Side-chain replacements in a minibinder against a Listeria DMP19-domain protein

The site considered here mixes acidic side chains with nonpolar ones on a mostly helical surface. A binder has to cover the nonpolar parts while compensating any charged or polar group that it shields from water. The target is the DNA mimic protein DMP19 C-terminal domain-containing protein from Listeria, and the sequence shown may be one domain of it. Nothing here has been assayed: all structures and all effects on binding are a model's predictions.

Target sequence: MTYDEFTELAQSFLKKDSEGQPLTNGEKLIVAQYTYEDYVPMDGILLTYYNFNAEMLDLLIEAYTKLDDKENLELIESFAKWAEKINRDEDYSTVMAKLSDEDLEFLDNISDNYPLGEEESYSNILLEE

Starting minibinder, 94 residues: MSERRRLRLSFKEYRKLFKEAAIDQMPPGEERTNARRMLQMFGHEMIEELAEAGELPNPSPDEVDDEVRAAVGAAFLRLVDKYGDRLLAALAAH

Modelled complex:
């Protein structure tokens, strides 16, 4: 499907969720991919991780695994492994103040390269369970 | 009057240019580390502020040469003092 079709689909699931209707796992995968691909270019990977629930990162990994998107999966898993070093319950500004120049550069590399590819794979396969 | 043109580079592309043309050219030290923090915490706002002021070069991706990179880097550096104050306030509030 096109990016515009993917965006409309994801936005319909976000609306469904905002109205209190439960999402299927596949609908959650679509939302996770849309959310990170939309927010990371604006906010960076760490703030995106802080602004959404911790489960969304796991869903994103599942999404790229099902899509066989090896390049984005490597970036996101690299971040997830790095994130084991921080306490997500700490305030974002507190964590940012403690990060070394090397940590900040690592996060920039993830954020500047994600999502990889100008022709991202957007697929209804995520809805198939 | 023409409608205001949208940016032809993504926020991701501008963030990368700010890093390469300004931050990476700074000597290692607290000032460079704080510039990285500013970019990560406020980069979206910095891009929007420069664009609204008409101070952000608006090339297509194939028009990005050394002159454009230098101009984008200079635009970032003009905001460093303002956003440096915001950074210190944000870090002190925690």
């Amino acid at each position: 499907m096109t990016y515009d079709e993917f965006t409309e689909l994801a936005q319909s699931f976000l609306k469904k969720d905002s109205e209190g209707q439960p999402l299927t796992n596949g609908e959650k995968l679509i939302v996770a991919q849309y959310t990170y691909e939309d927010y990371v270019p604006m906010d960076g990977i760490l703030l995106t991780y802080y602004n959404f629930n911790a489960e969304m990162l796991d869903l994103l990994i599942e999404a790229y695994t099902k899509l066989d998107d090896k390049e984005n999966l490597e970036l996101i898993e690299s971040f997830a492994k790095w994130a084991e070093k921080i306490n997500r319950d700490e305030d974002y500004s507190t964590v940012m103040a403690k990060l070394s120049d090397e940590d900040l550069e690592f996060l920039d590399n993830i954020s500047d390269n994600y999502p990889l590819g100008e022709e991202e794979s957007y697929s209804n396969i995520l809805l198939e369970e | 009057m023409s409608e205001r043109r949208r940016l032809r580079l993504s926020f991701k592309e501008y963030r990368k240019l700010f890093k390469e043309a300004a931050i990476d050219q700074m000597p290692p030290g607290e000032e460079r580390t704080n510039a990285r923090r500013m970019l990560q915490m406020f980069g979206h706002e910095m891009i929007e502020e420069l664009a609204e002021a008409g101070e952000l070069p608006n090339p297509s991706p194939d028009e990005v040469d050394d002159e454009v990179r230098a101009a984008v880097g200079a635009a970032f550096l003009r905001l460093v003092d303002k956003y440096g104050d915001r950074l210190l306030a944000a870090l002190a509030a925690h």

Each trial makes one replacement in the current lead, the best design up to that point, and is compared with that lead.

1. R37Q replaces Arg37 in binder helix 2, which hydrogen-bonds to the backbone of target Met96, Ala97 and Leu99 and rests against Met96 and Leu104. For the R37Q variant, binding to the target is predicted to be far worse. The model finds no reliable bound arrangement. Glutamine can donate hydrogen bonds, but it is shorter and uncharged, and probably cannot span the same stretch of backbone. The starting design remains the lead.

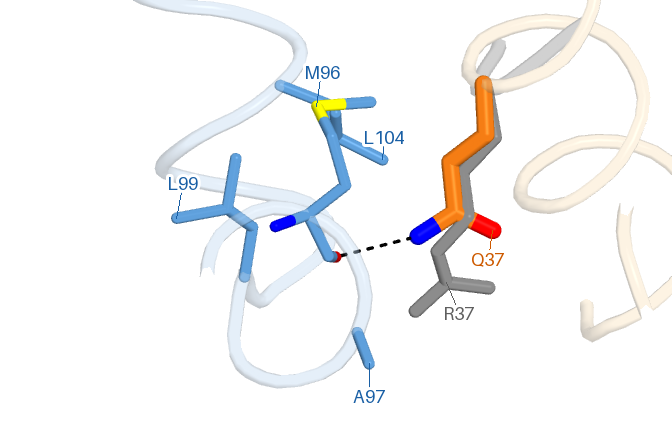
R37Q, with the old side chain in gray, the new one in orange, and target Met96, Ala97, Leu99 and Leu104 in blue. Dashes in these pictures mark polar contacts in a single prediction; the description keeps to bonds found in a majority of the models.

2. K19R replaces Lys19 in binder helix 1, which lies against target Asp108 and forms a salt bridge with Asp112. Following K19R, the complex is predicted to be far more stable. Arg19 makes the same contacts, so these alone do not explain the gain. Its broad guanidinium group may suit the neighboring carboxylates better than lysine's compact amine. This variant becomes the current lead.

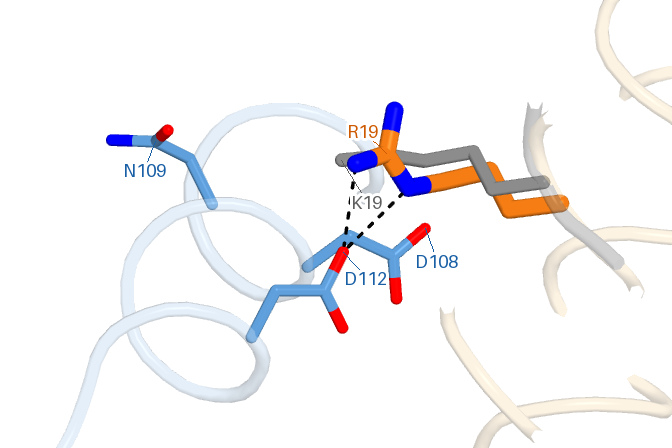
K19R beside target Asp108, Asn109 and Asp112.

3. H94R changes the binder's last residue, a loop histidine that touches and hydrogen-bonds to target Thr94. The model's call on H94R: about the same. Arginine keeps the contact without the hydrogen bond, suggesting that this bond contributes little. The lead retains histidine.

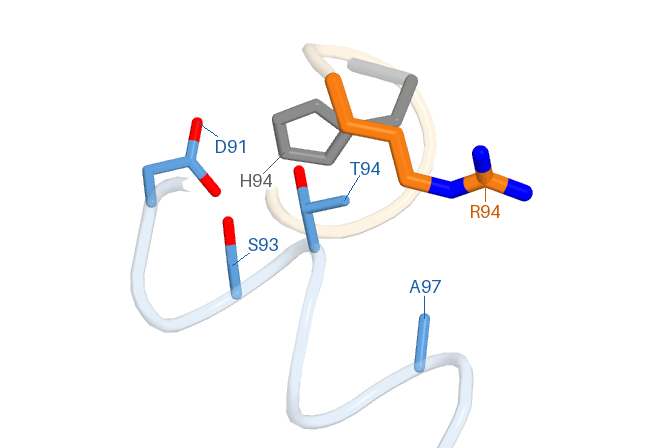
H94R near target Asp91, Ser93, Thr94 and Ala97.

4. H94N puts a small amide in place of the same histidine, the partner of target Thr94. Our model suggests that H94N does not appreciably affect recognition of the target. Asparagine preserves both the contact and the hydrogen bond, and binder Arg36 gains contact with target Glu105. This chain end appears to tolerate different polar side chains, and the lead is unchanged.

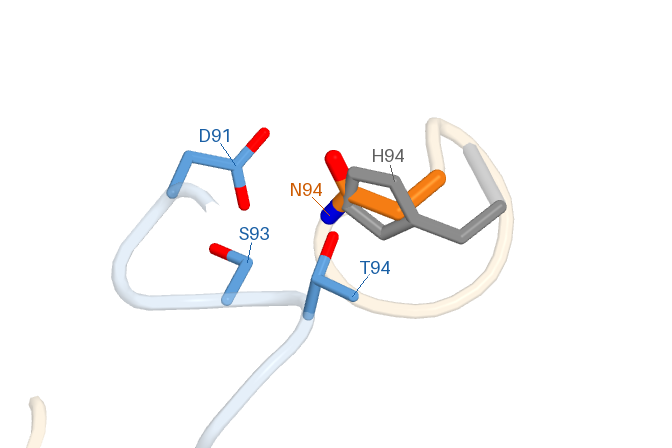
H94N near target Asp91, Ser93 and Thr94.

5. K12A shortens Lys12 in binder helix 1, which contacts target Pro41 and Asp112 and hydrogen-bonds to the backbone of Tyr114. For the K12A variant, predicted binding is better. Ala12 touches only target Asp112, which gains a salt bridge with binder Arg15. Target Asp101 gains packing from binder Thr33 but loses its salt bridges to Arg32 and Arg36, and Arg36 also leaves target Leu104. Removing the lysine may let nearby Arg15 settle more favorably. The current lead is now K12A+K19R.

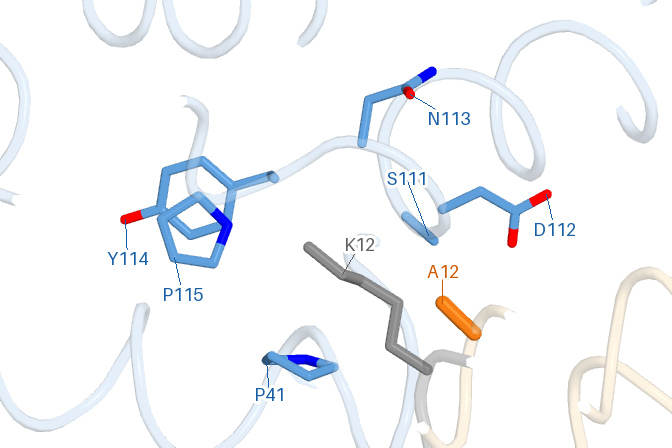
K12A with target Pro41, Asp112, Tyr114 and their neighbors.

6. F11V replaces Phe11 in binder helix 1, whose ring lies against target Met42. Following F11V, the modelled complex is far less stable. Valine still touches Met42, but binder Arg15 loses its bonds to the backbone of target Pro41 and Ser111 and its salt bridge with Asp112. Restored salt bridges from binder Arg32 and Arg36 to target Asp101 do not compensate. The smaller, branched side chain probably covers the methionine poorly and lets the helix shift. Phe11 stays.

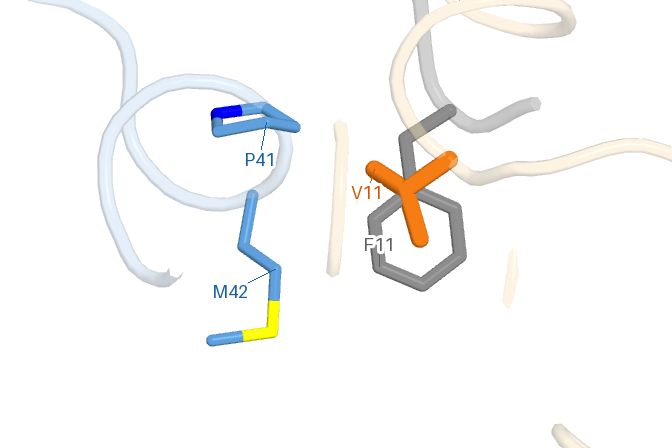
F11V beside target Pro41 and Met42.

7. H44Y replaces His44 in binder helix 2, which contacts target Met42 and hydrogen-bonds to Asp43. The computed call on H44Y: far worse. Tyrosine keeps the methionine contact but loses the bond to the aspartate. Its larger ring probably leaves the hydroxyl badly placed for that carboxylate. The replacement is not carried forward.

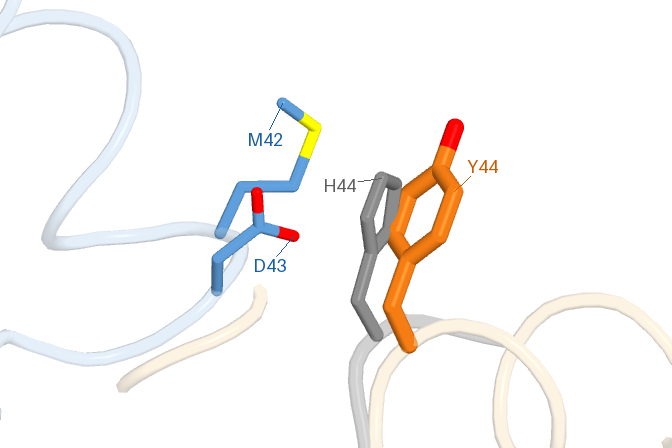
H44Y beside target Met42 and Asp43.

8. R37E reverses the charge of binder Arg37, which bonds to the backbone of target Met96, Ala97 and Leu99 and lies along Met96, Ala97 and Leu104. Our model suggests that R37E severely hinders recognition of the target. No dependable complex emerges. A carboxylate cannot donate hydrogen bonds to backbone carbonyls and is probably repelled by this acidic surface. The lead keeps Arg37.

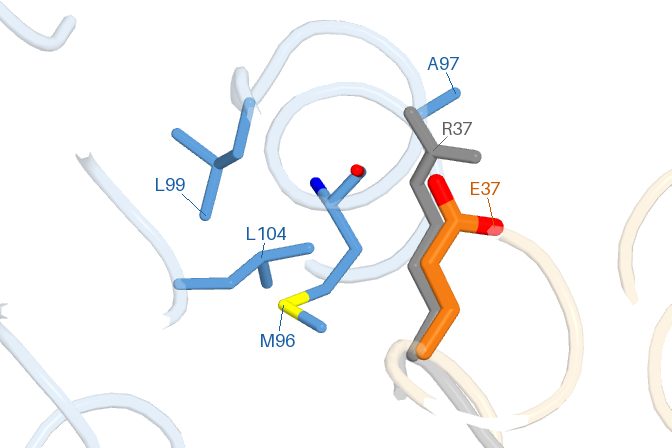
R37E, laid onto the earlier design's pose, with target Met96, Ala97, Leu99 and Leu104.

9. R36Y replaces Arg36 in binder helix 2, which in the current lead only grazes target Asp101, Leu104 and Glu105. For the R36Y variant, binding is expected to be far worse. The model cannot place the binder with confidence, a result that the arginine's slight contacts do not explain. Its charge may attract the target from a distance, or the rigid ring may fit badly. Arg36 is retained.

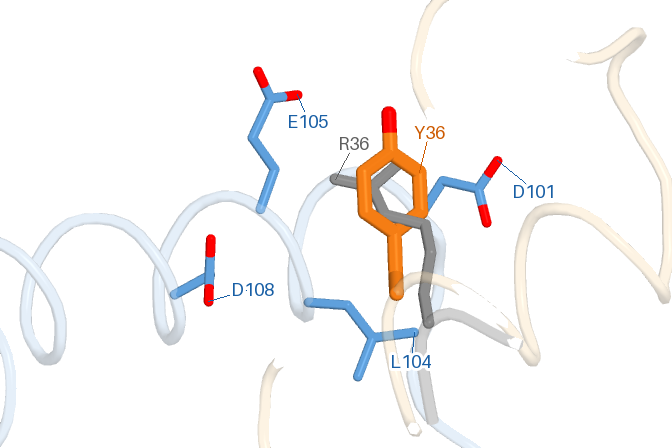
R36Y near target Asp101, Leu104, Glu105 and Asp108.

10. H44R puts a longer, charged side chain in place of binder His44, the partner of target Met42 and Asp43. Following H44R, the complex is predicted to be more stable. Arg44 still lies against Met42 and now forms a salt bridge with Asp43, while the backbone of binder Ala90 gains a hydrogen bond to target Ser93. Together with the tyrosine result, this suggests that the position rewards engagement of the aspartate. The current lead becomes K12A+K19R+H44R.

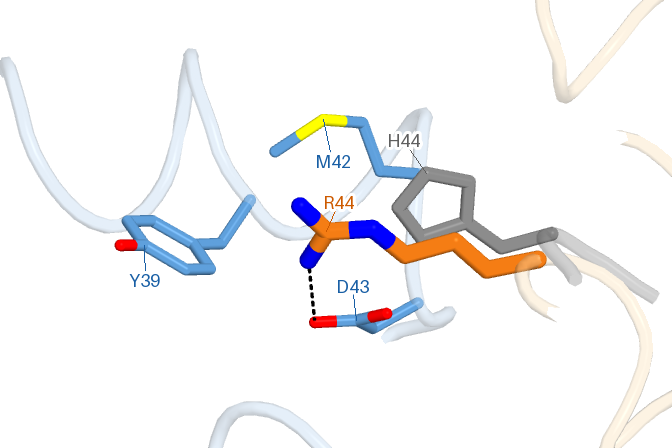
H44R with target Tyr39, Met42 and Asp43.

11. R37Y sets an aromatic ring where binder Arg37 bonds to the target backbone and contacts Met96, Ala97 and Leu104. The model's call on R37Y: far worse. The variant has no trustworthy docked position. Tyrosine offers nonpolar surface, but its hydroxyl is unlikely to reproduce the hydrogen bonding of a guanidinium group. The lead is unchanged.

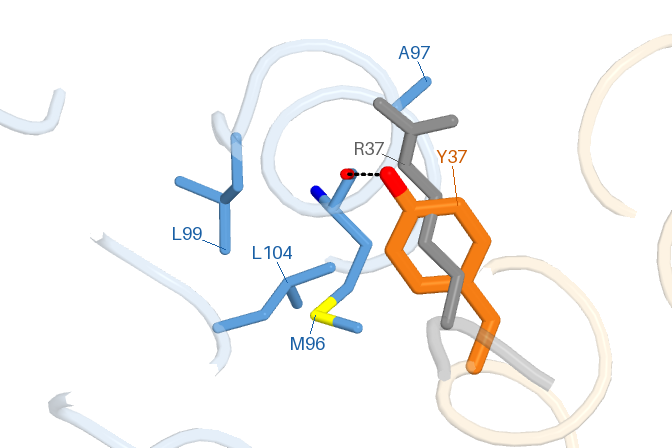
R37Y with target Met96, Ala97, Leu99 and Leu104.

12. A12I enlarges binder Ala12, now only in glancing contact with target Pro41, Ser111 and Asp112. Our model suggests that A12I leaves recognition of the target about the same. Isoleucine settles against Pro41 and Asp112, and binder Lys16 and Arg36 gain contact with target Asp112 and Leu104, respectively. There appears to be room for a larger nonpolar group, but little benefit in filling it. Ala12 stays.

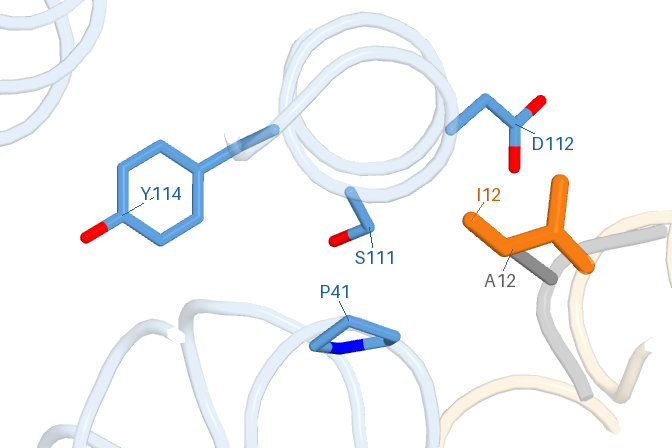
A12I near target Pro41, Ser111, Asp112 and Tyr114.

13. R15M replaces Arg15 in binder helix 1, which hydrogen-bonds to the backbone of target Pro41, Met42 and Ser111. For the R15M variant, modelled binding is far worse. Methionine makes no lasting contact with the target, and binder Thr33, Gln40 and Ala90 also lose interactions. Although long and flexible, methionine lacks arginine's charge and hydrogen-bond donors, which probably help seat the whole binder. The lead keeps Arg15.

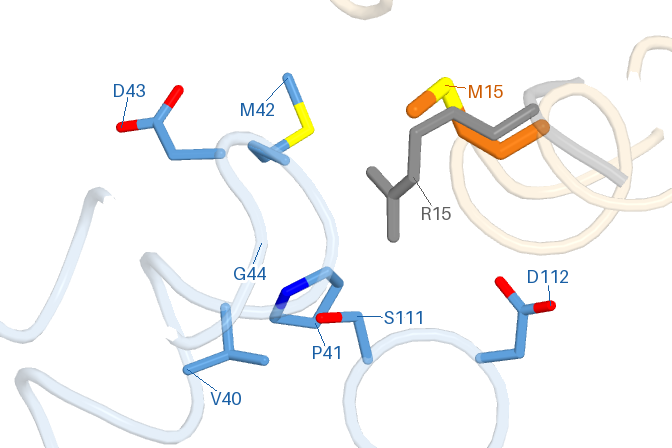
R15M among target residues including Pro41, Met42, Ser111 and Asp112.

14. F11R introduces a charge where binder Phe11 rests on target Met42. Following F11R, the computed complex is far less stable. Arginine still reaches Met42, but binder Thr33 loses its packing against target Asp101, and binder Ala90 its bond to target Ser93. As with valine, merely touching the methionine seems insufficient, and a broad nonpolar face is the likely requirement. Phe11 is retained.

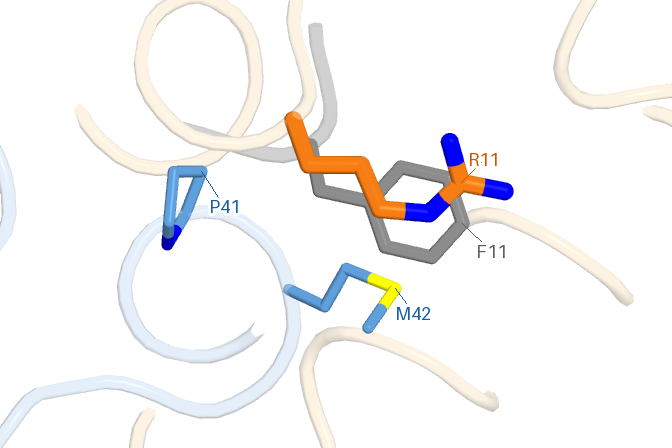
F11R beside target Pro41 and Met42.

15. T33E replaces Thr33 in binder helix 2, which sits against target Asp101 and hydrogen-bonds to it. The predicted call on T33E: far worse. No bound geometry is modelled with confidence. Exchanging a small hydroxyl donor for a longer acid probably both removes the bond and brings like charges together. Thr33 stays.

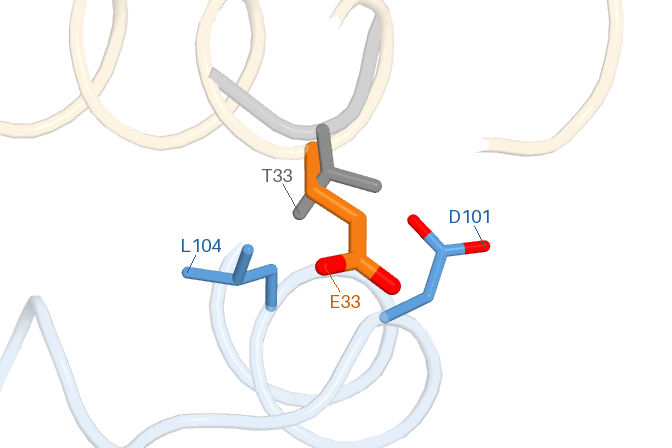
T33E beside target Asp101 and Leu104.

16. R19K restores lysine in place of binder Arg19, which in the current lead lies against target Asp108 and forms salt bridges with both Asp108 and Asp112. Our model suggests that R19K greatly hinders recognition of the target. Lysine still touches Asp108 but pairs only with Asp112, and binder Arg15 loses its bonds to the backbone of target Pro41 and Ser111. This agrees with trial 2 and suggests that arginine's advantage lies in spanning the aspartates. Arg19 is kept.

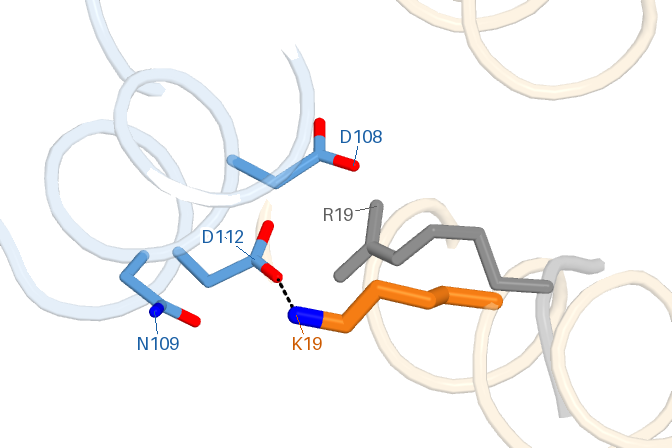
R19K beside target Asp108, Asn109 and Asp112.

17. R19F places a nonpolar ring where binder Arg19 pairs with target Asp108 and Asp112. For the R19F variant, binding is predicted to be far worse. The binder's placement becomes uncertain. Phenylalanine cannot form salt bridges and would probably screen the carboxylates from water without offering them a partner. The lead is unchanged.

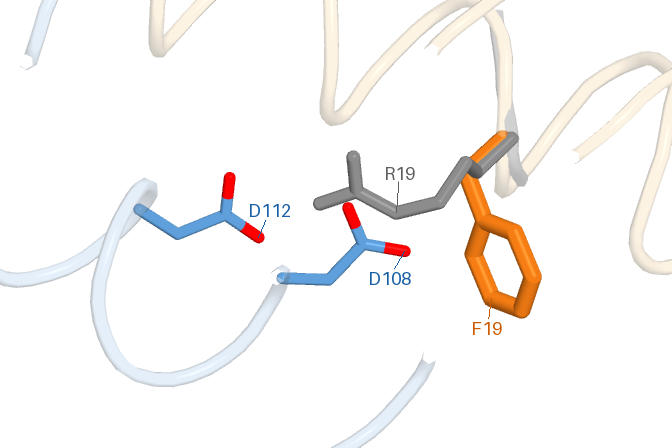
R19F, laid onto the earlier design's pose, with target Asp108 and Asp112.

18. R37W substitutes a bulky indole for binder Arg37, which bonds to the backbone of target Met96, Ala97 and Leu99 and also contacts Leu104. Following R37W, the complex is expected to be far less stable. The model yields no convincing binding mode. Like the other replacements here, tryptophan lacks a charged donor group on a long, flexible stem, which is probably what this spot requires. Arg37 remains.

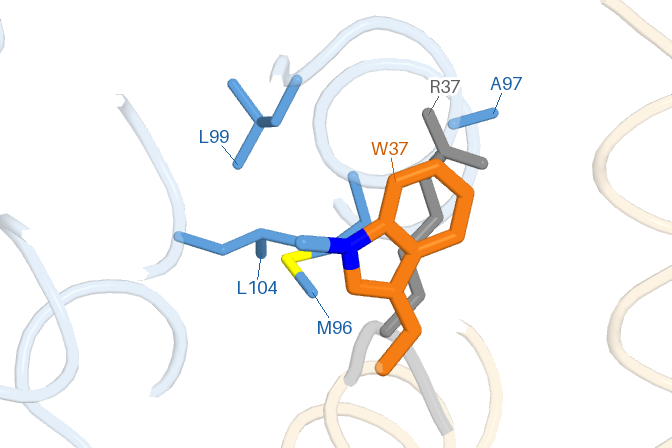
R37W with target Met96, Ala97, Leu99 and Leu104.

The best design of the series is K12A+K19R+H44R. It is predicted to bind far better than the starting design, and its interface is modelled with confidence.

Final sequence: MSERRRLRLSFAEYRKLFREAAIDQMPPGEERTNARRMLQMFGREMIEELAEAGELPNPSPDEVDDEVRAAVGAAFLRLVDKYGDRLLAALAAH

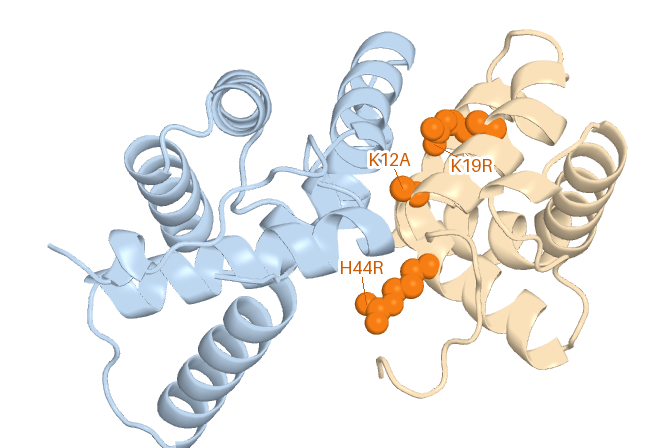
The whole final complex, with the target in pale blue, the binder in pale orange and the K12A+K19R+H44R side chains as orange spheres.

Against this target, the predictions favor arginine in two roles. Binder Arg15 and Arg37 hydrogen-bond to the target backbone, and every replacement tried at either is predicted to be far worse. Binder Arg19 pairs with target Asp108 and Asp112, and binder Arg44 with target Asp43. Charge alone does not seem enough, since lysine falls well short at position 19.

The predictions also favor phenylalanine at binder position 11 against target Met42, a small hydrogen-bond donor at 33 facing target Asp101, and arginine over tyrosine at 36. Binder Gln40, Met41, Ala90 and Leu91 add to the modelled interface, but their importance is untested. Binder position 12 does similarly well with alanine or isoleucine and less well with lysine, while position 94 accepts histidine, asparagine or arginine.

On this evidence, a design should avoid acids at binder positions 33 and 37, large aromatic side chains at 19, 36, 37 and 44, and a small or charged residue at 11. Extra contacts are a poor guide by themselves, as salt bridges from binder Arg32 or Arg36 to target Asp101 appear in several variants predicted to bind far worse.